Reading a nanobody interface on ribosomal protein uL22, mutant by mutant

The target is uL22 from the cyanobacterium Microcystis aeruginosa, a protein of the large ribosomal subunit; the chain used here may be one domain of it. Every structure and every verdict of better or worse in these notes is calculated, and none has been measured at the bench.

Target sequence: MTIDTSNEVKAIARYIRMSPLKVRRVLDQIRGRSYREALIILEFMPYRACDPILKVLRSAVANAEHNEGLDPATLVVSQAFADGGPTLKRFRPRAQGRAYQIRKPTCHITVAVAPSNKD
Starting nanobody sequence: DVQLVESGGGLVNPGGSLRLSCAASGRISSKLPFGWFRQAPGKEREFVVAINWRGVTRDAVSLEGRFTISRDNAKNTVYLQINSLRPEDTAVYYCASYDFFPGGSRNIEDWFRYWGQGTLVTVSS

Computed backbone of the complex, before any changes:
Amino acid sequence: MTIDTSNEVKAIARYIRMSPLKVRRVLDQIRGRSYREALIILEFMPYRACDPILKVLRSAVANAEHNEGLDPATLVVSQAFADGGPTLKRFRPRAQGRAYQIRKPTCHITVAVAPSNKD
Amino acid sequence: DVQLVESGGGLVNPGGSLRLSCAASGRISSKLPFGWFRQAPGKEREFVVAINWRGVTRDAVSLEGRFTISRDNAKNTVYLQINSLRPEDTAVYYCASYDFFPGGSRNIEDWFRYWGQGTLVTVSS
Repeated sequence: MTIDTSNEVKAIARYIRMSPLKVRRVLDQIRGRSYREALIILEFMPYRACDPILKVLRSAVANAEHNEGLDPATLVVSQAFADGGPTLKRFRPRAQGRAYQIRKPTCHITVAVAPSNKD
Repeated sequence: DVQLVESGGGLVNPGGSLRLSCAASGRISSKLPFGWFRQAPGKEREFVVAINWRGVTRDAVSLEGRFTISRDNAKNTVYLQINSLRPEDTAVYYCASYDFFPGGSRNIEDWFRYWGQGTLVTVSS
């Protein structure tokens, strides 16, 4: 299998309200897989993180098809990673009037696809 | 524990149709995906079709769309509709499910933890 990185196309989703660690566990399963295999994995893994990753993957493939004329059937996930984003802070009131802070992590998800010479 | 019991197998003529059922019991979640596999005599077990909790289905490309999975969550039952039966469809058919994705495996069979005992479908030649 030969991956043509000169035709690599990326998509990024920023400020996703999920831990980068949880997102990375799913991204690890799709890295290096064909578009078809990655779709099946993302549709059948029962993890909340699959939804935003699937959207980013579909965006990368749509960009590759529309902007570069690439056939989705030839595409492989060439990069899949998440960066940590800002941590959102939320306060929850209590019945006795004391608030407490909860941390809401965020991340930025990057998925890149590139054509392969082998199906 | 999830328990799966298949039914509906039997002897059928070529070109016919058959509907298999899989009754699920035990700790059932609406989020469990289900799949059908088959094992022909002398062959390795192969993937047929799967359905997730949202009703998204994926089938084996080699089966030409002749196999359709559906689910009835109210009855905790999963079905396999087999159309245009051929002698090469003769196999033991297994219903399967999982509640945890193990990761790392390219073999779809390795995702499935819970298996039924199988039901035999024989297509006369």

Residues are numbered sequentially along each chain shown, not by an antibody scheme.

The site on the target joins a helix to the loop that follows it. The helix supplies Ile40, Ile41, Glu43 and Phe44, and the loop supplies Met45, Pro46 and Tyr47. Beside them lie Gln29 and two basic residues, Arg31 and Arg33. The surface is therefore largely nonpolar, with acidic Glu43 and Asp51 on one side and positive charge on the other.

The starting nanobody is the first template. In its modelled pose, CDR2 places Ala50, Asn52 and Trp53 against target Phe44, while Arg54 pairs with Asp51 and Arg58 with Glu43. From CDR3, Phe101 packs against Gln29, Ile41 and Met45, and Trp111 covers Ile40, Ile41 and Phe44. Each mutant below is compared with the template of its moment.

1. What happens when proline 33 to tyrosine, in CDR1, is combined with valine 56 to threonine, in CDR2? Result: predicted affinity is higher, and both replacements carry forward. Pro33 only grazes target Phe44, whereas Tyr33 packs against Phe44 and Pro46. Thr56 keeps Val56's contact with Glu43. The pose also shifts, so that Tyr98 reaches Pro46 and Arg106 bonds to the backbone of Gln29, while Trp53 leaves Met45. The larger aromatic ring at 33 probably helps by covering more nonpolar surface, though the two replacements are not separated.

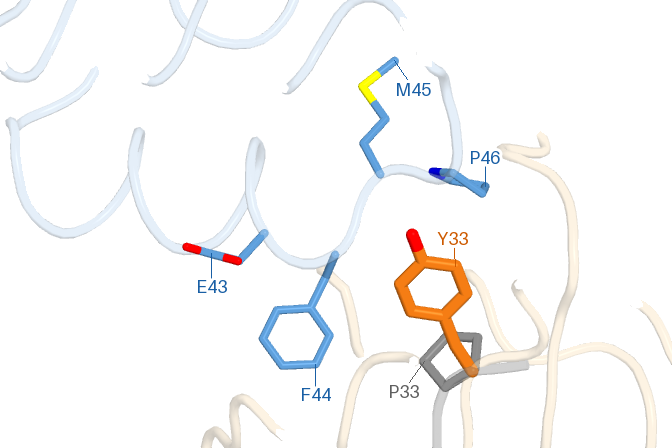
Close-up of proline 33 to tyrosine near target Glu43, Phe44, Met45 and Pro46, with the old side chain gray, the new one orange and the target's residues blue. Here and below, any dashes link polar atoms that lie close in one sampled model; the text goes by what most predictions agree on, which may be fewer bonds.

2. What if tyrosine 33 goes back to proline while CDR3 takes phenylalanine 100 to tyrosine, phenylalanine 101 to valine and arginine 106 to tyrosine? Result: computed binding goes far down, and the template stays. The model settles on no trustworthy placement, so only the old contacts can be read. Phe101 packs against Gln29, Met45, Pro46 and Tyr47, and the Arg106 side chain bonds to the backbone of Gln29 and Arg31. Tyrosine has fewer hydrogen-bonding groups than arginine, so losing those bonds may be part of the cost.

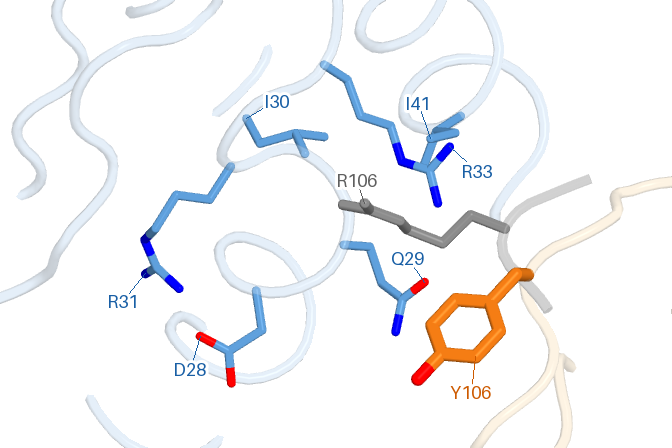
Close-up of arginine 106 to tyrosine near target Asp28, Gln29, Ile30, Arg31, Arg33 and Ile41.

3. Can position 33 take a still larger ring, tyrosine 33 to tryptophan, alongside arginine 58 to leucine in CDR2? Result: predicted affinity is far lower, and neither replacement is kept. In the template, Tyr33 packs against Phe44 and Pro46; Arg58 lies along Ile40 and Phe44, with target Arg36 uncomfortably near. The mutant has no dependable pose. Tryptophan and leucine are both able to pack on nonpolar surface, so the contacts do not explain the fall.

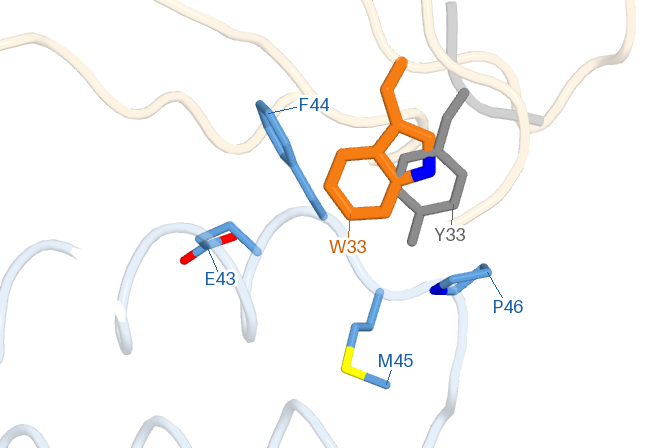
Close-up of tyrosine 33 to tryptophan near target Glu43, Phe44, Met45 and Pro46.

4. How does the template respond to asparagine 52 to tyrosine in CDR2 together with phenylalanine 101 to isoleucine in CDR3? Result: computed binding drops by a large margin, and the template holds. Asn52 bonds through its side chain to both the backbone and the side chain of Glu43, and it touches Phe44. Phe101 spans Gln29, Met45, Pro46 and Tyr47. Once more the new placement cannot be trusted. Tyrosine is bulkier than asparagine and lacks its amide, so it may be unable to reproduce the Glu43 bonds.

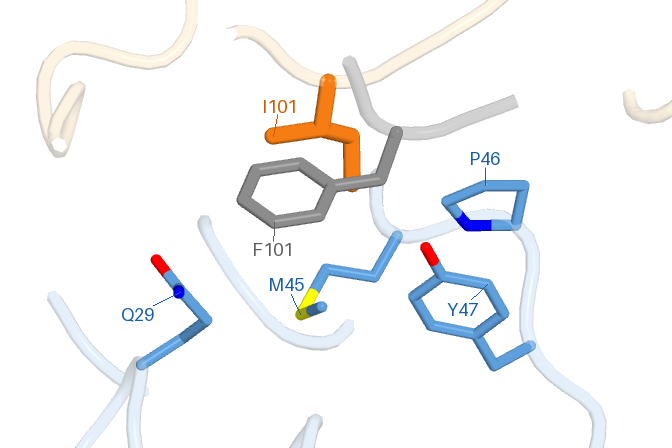
Close-up of phenylalanine 101 to isoleucine near target Gln29, Met45, Pro46 and Tyr47.

5. What do four replacements do together: tyrosine 33 to valine and phenylalanine 34 to methionine in CDR1, arginine 58 to lysine in CDR2, and phenylalanine 100 to tyrosine in CDR3? Result: predicted affinity is far higher, and all four carry forward into a new template. Val33 keeps Phe44 but gives up Pro46, which Lys31 and Trp53 now cover. Lys58 still packs against Ile40 and Phe44. Tyr100 merely skims Pro46 and Tyr47, residue 34 touches nothing steadily in either version, and the backbone of Phe101 gains a bond to Tyr47. The wider cover over Pro46 may contribute, but no single replacement can claim the gain.

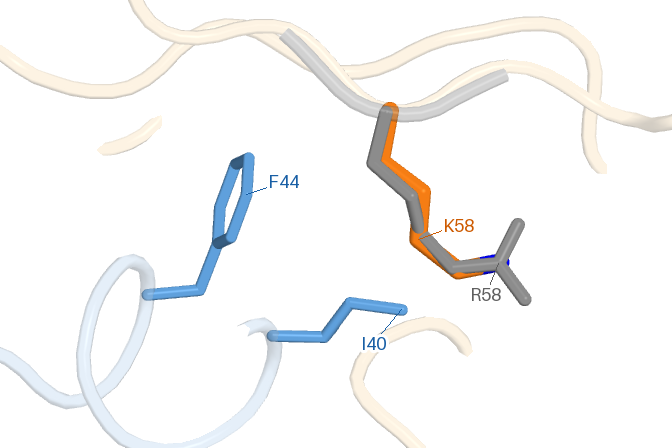
Close-up of arginine 58 to lysine near target Ile40 and Phe44.

6. Does the new template accept isoleucine 51 to tyrosine in CDR2 with isoleucine 108 to valine in CDR3? Result: computed binding goes far down, so the template is unchanged. Ile108 packs against Ile40 and Phe44, while Val108 holds no steady contact. Position 51 only brushes Phe44, before and after. Elsewhere Arg106 loses its bond and its packing at Gln29, and Trp111 leaves Phe44, although Trp53 gains Phe44 and Met45. Valine is shorter than isoleucine, which plausibly accounts for the contact lost at 108.

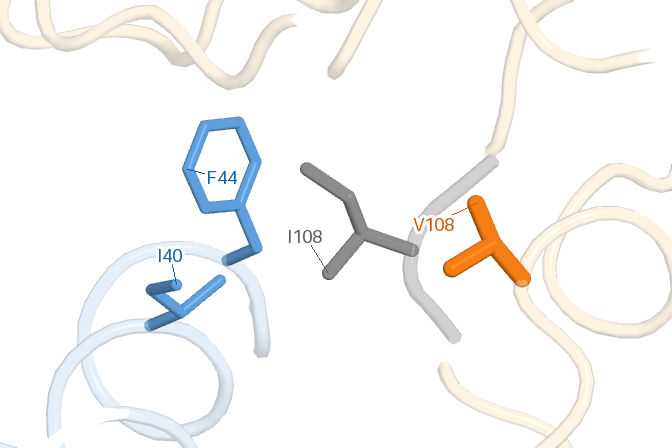
Close-up of isoleucine 108 to valine near target Ile40 and Phe44.

7. Suppose asparagine 52 to aspartate in CDR2 joins three CDR3 replacements: tyrosine 98 to proline, phenylalanine 101 to isoleucine and tryptophan 111 to tyrosine. What follows? Result: predicted affinity is much lower, and none of the four is adopted. The template residues all do visible work: Asn52 bonds to Glu43, Tyr98 bonds to the backbone of Phe44 and packs on Pro46, Phe101 covers Gln29, Met45 and Tyr47, and Trp111 covers Phe44 and Met45. The mutant's own pose is unreliable. Aspartate beside Glu43 sets negative charge against negative charge, a likely penalty among several possible ones.

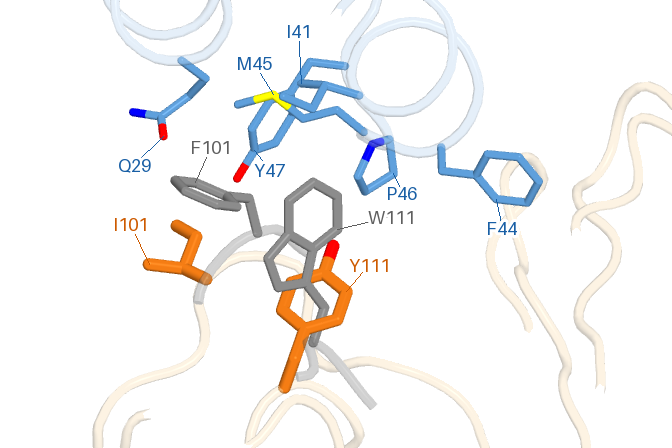
Close-up of tryptophan 111 to tyrosine and phenylalanine 101 to isoleucine, the mutant laid onto the earlier design's pose, near target Gln29, Ile41, Phe44, Met45, Pro46 and Tyr47.

8. Is the charge at position 54 enough by itself? Try arginine 54 to lysine in CDR2, with tyrosine 98 to aspartate in CDR3. Result: computed binding falls a long way, and the template remains. Arg54 forms salt bridges with Glu43 and Asp51, and Tyr98 serves both Pro46 and the Phe44 backbone. No firm pose shows what replaces them. Lysine keeps the positive charge, so the likelier problem is aspartate, a small charged group where an aromatic ring had met nonpolar Pro46. The pairing leaves the question about 54 open.

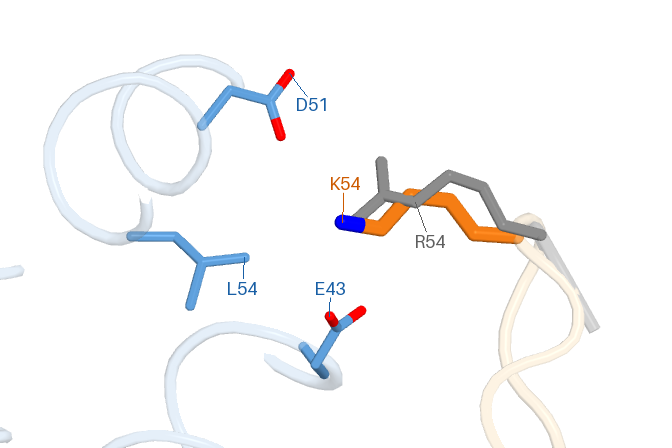
Close-up of arginine 54 to lysine, the mutant laid onto the earlier design's pose, near target Glu43, Asp51 and Leu54.

9. What if CDR3 becomes more polar at one position and keeps its charge at another, with phenylalanine 101 to glutamine and arginine 106 to lysine? Result: predicted affinity is lower, and the template stands. This pose is readable. Gln101 keeps Met45 and Tyr47, bonds to Gln29 through its side chain, and adds a backbone bond to Arg25. Lys106 still packs against Gln29 and Arg33 but loses the side-chain bonds to the backbone of Gln29 and Arg31. Those lost bonds may outweigh the new ones at 101.

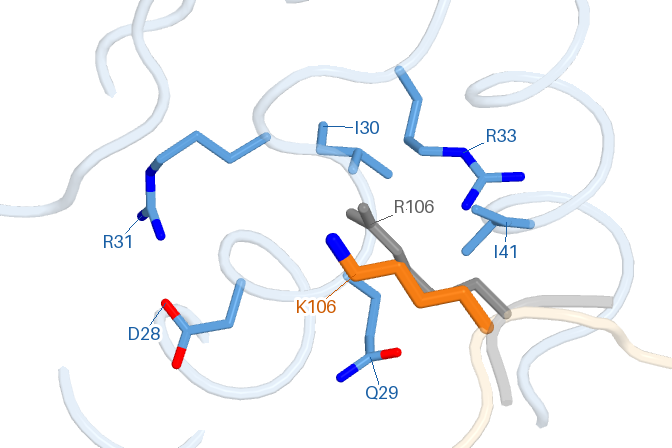
Close-up of arginine 106 to lysine near target Asp28, Gln29, Ile30, Arg31, Arg33 and Ile41.

10. Do flexible side chains suit this surface? The mutant has valine 33, threonine 56 and lysine 58 all to methionine, plus arginine 106 to glutamine. Result: computed binding goes far down, and nothing is carried forward. Yet many contacts survive or grow: Met33 adds Pro46, Met56 adds Ile40, Met58 keeps Ile40 and Phe44, and Gln106 bonds to the backbone of Asp28 and Arg31. Against that, Asn52 trades its Glu43 bonds for one to the Phe44 backbone, and Arg54 loses its salt bridge with Asp51. Losing that attraction between opposite charges may hurt, but the contacts do not fully explain so large a fall.

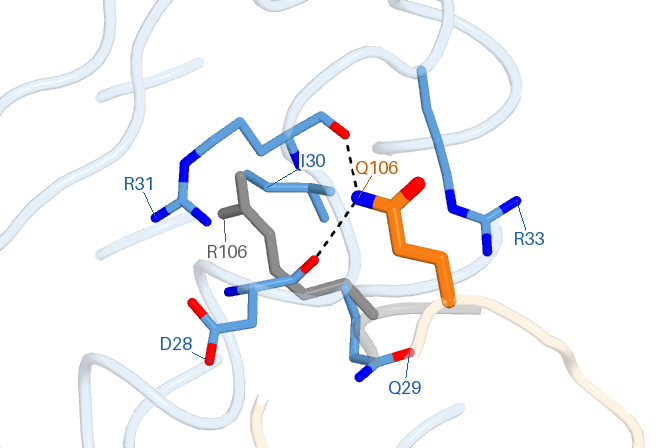
Close-up of arginine 106 to glutamine, the old binder laid onto the new pose, near target Asp28, Gln29, Ile30, Arg31 and Arg33.

11. What about positions with lighter contacts? Take valine 33 to isoleucine, alanine 50 to leucine, threonine 57 to glutamine and tyrosine 100 to proline. Result: predicted affinity is far lower, and the template is retained. Of the four template residues, only Val33 truly packs, against Phe44. Ala50 and Thr57 just brush Phe44, and Tyr100 skims Pro46 and Tyr47. With no settled pose for the mutant, such modest contacts do not explain the size of the loss.

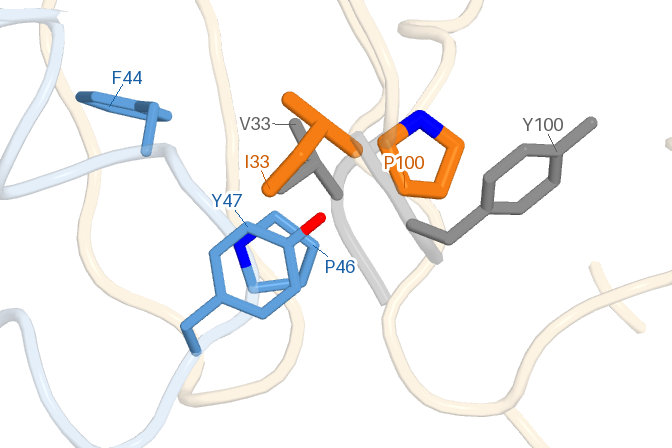
Close-up of tyrosine 100 to proline and valine 33 to isoleucine near target Phe44, Pro46 and Tyr47.

12. Could an aromatic ring in CDR1 pay for changes elsewhere? Here lysine 31 to phenylalanine meets threonine 56 to asparagine, phenylalanine 101 to valine and arginine 106 to glutamine. Result: computed binding is sharply down, and the template persists. Phe31 does pack on Pro46 and adds Arg48. But Asn56 loses Phe44, Val101 exchanges Gln29 for Pro46, and Asn52 drops its bond to the Glu43 side chain. Gln106 retains only a backbone bond, to Arg33. Glutamine is shorter than arginine and uncharged, which may explain the lost contacts at 106.

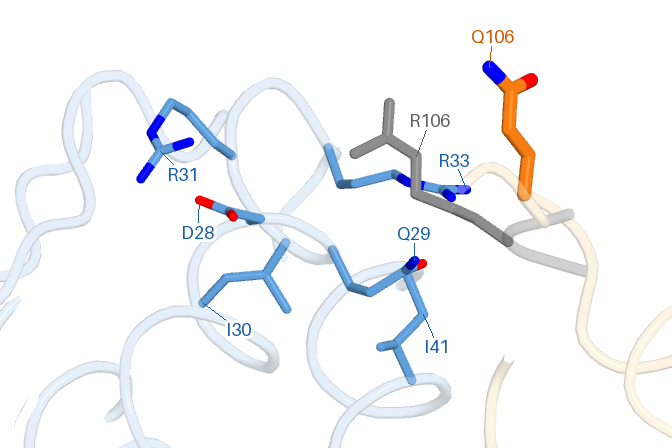
Close-up of arginine 106 to glutamine near target Asp28, Gln29, Ile30, Arg31, Arg33 and Ile41.

13. Glu43 is acidic, so does a second basic residue nearby help? Test threonine 56 to arginine with asparagine 107 to valine in CDR3. Result: predicted affinity is lower, and the template keeps its place. Arg56 does form a salt bridge with Glu43, but it gives up Phe44 and comes close to target Arg58. Val107 loses a faint contact with Arg33, and Trp111 moves off Phe44. Repulsion between the two arginines may offset the new salt bridge.

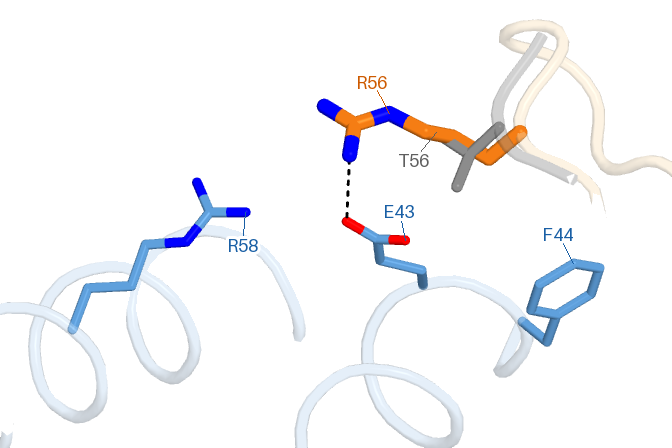
Close-up of threonine 56 to arginine near target Glu43, Phe44 and Arg58.

14. What does a more nonpolar set do: serine 29 to phenylalanine in CDR1, threonine 56 to isoleucine, lysine 58 to tyrosine and phenylalanine 101 to valine? Result: computed binding goes down heavily, and all four are set aside. Phe29 touches the target no more than Ser29 does. Ile56 keeps Glu43 but not Phe44, Tyr58 holds Ile40 and Phe44, and Val101 loses Gln29 while keeping Met45 and Tyr47. Lys31 also leaves Pro46. Valine's smaller side chain probably covers less than phenylalanine's, yet these modest losses do not account for the full drop.

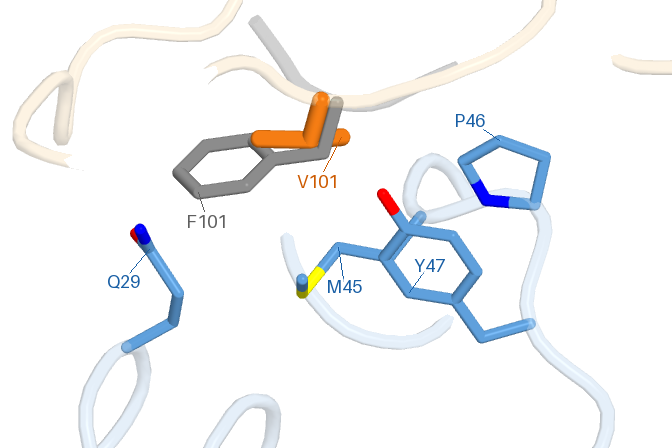
Close-up of phenylalanine 101 to valine near target Gln29, Met45, Pro46 and Tyr47.

15. And a mixed set: lysine 58 to serine, aspartate 99 to tyrosine, phenylalanine 101 to glutamine and arginine 106 to tyrosine? Result: predicted affinity is lower, and the template stays in force. Ser58 keeps Phe44 but loses Ile40. Tyr99 grazes Pro46 just as Asp99 does. Gln101 bonds to Gln29 and holds Met45 and Tyr47, while Tyr106 packs against Gln29 and Arg33 without arginine's backbone-directed bonds. Trp111 again leaves Phe44. Serine is probably too short to cover what lysine covers.

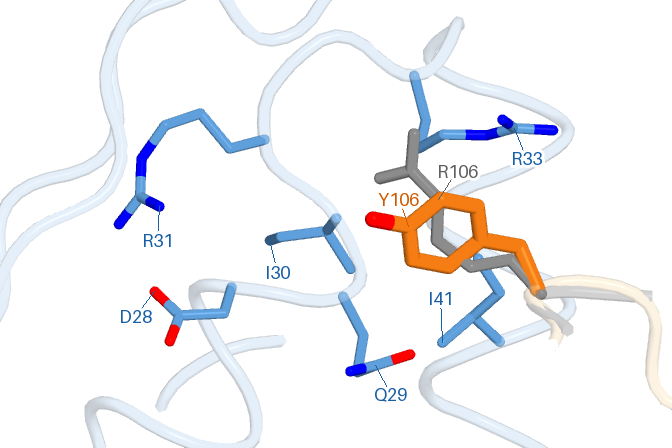
Close-up of arginine 106 to tyrosine near target Asp28, Gln29, Ile30, Arg31, Arg33 and Ile41.

16. Finally, how do two CDR2 replacements fare, asparagine 52 to aspartate and threonine 56 to tryptophan? Result: computed binding goes far down, and the template is left as it was. Asn52 holds Glu43 by its backbone and side chain, and Thr56 packs against Glu43 and Phe44. The mutant yields no pose worth reading. Aspartate would again bring negative charge toward Glu43, a plausible cause, though the much bulkier tryptophan may share it.

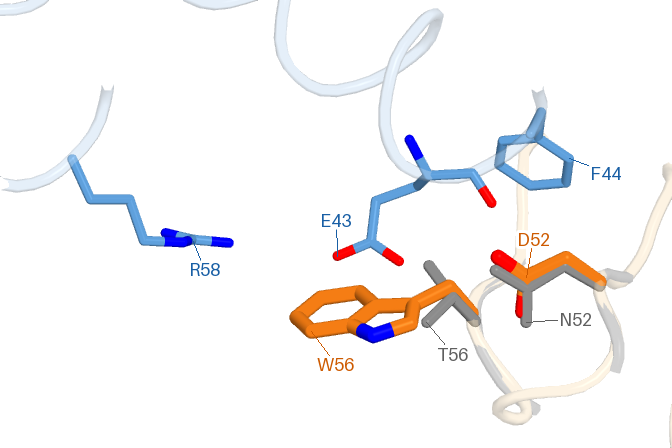
Close-up of threonine 56 to tryptophan and asparagine 52 to aspartate, the mutant laid onto the earlier design's pose, near target Glu43, Phe44 and Arg58.

The best design overall is the template set in the fifth trial. It differs from the start by Val33, Met34, Thr56, Lys58 and Tyr100, and its predicted affinity is far higher than the starting design's.

Final nanobody sequence: DVQLVESGGGLVNPGGSLRLSCAASGRISSKLVMGWFRQAPGKEREFVVAINWRGTTKDAVSLEGRFTISRDNAKNTVYLQINSLRPEDTAVYYCASYDYFPGGSRNIEDWFRYWGQGTLVTVSS

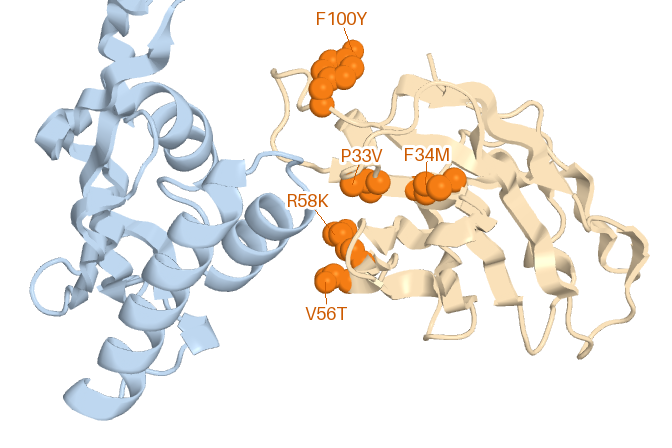
The whole final complex, with the target pale blue, the binder pale orange, and the side chains that differ from the start shown as orange spheres.

What does this target want from a binder? The predictions favor a nonpolar center with well-placed polar contacts around it. In CDR3, keep Phe101 over Gln29, Met45 and Tyr47: valine, isoleucine and glutamine all appear only in mutants that fare worse. Keep Tyr98, Ile108 and Trp111 around Ile40, Phe44, Met45 and Pro46. Arginine is favored at 106, where its side chain bonds to the backbone of Gln29 and Arg31; lysine, glutamine and tyrosine all come with losses.

In CDR2, keep Asn52 for Glu43, and avoid aspartate there, since like charges repel. Arg54 suits acidic Glu43 and Asp51, though lysine has been tried only beside another replacement. A small threonine is favored at 56, and lysine at 58, where its chain lies along Ile40 and Phe44. In CDR1, Lys31 covers Pro46, and position 33 does best with valine in the final setting. Tyrosine there beats the original proline only in company with Thr56, so neither size nor greasiness alone predicts success at 33.

Be wary, too, of counting contacts: some mutants gain several and still fall. Every trial combines replacements, so these are preferences for whole sets, and the share owed to any one residue remains uncertain.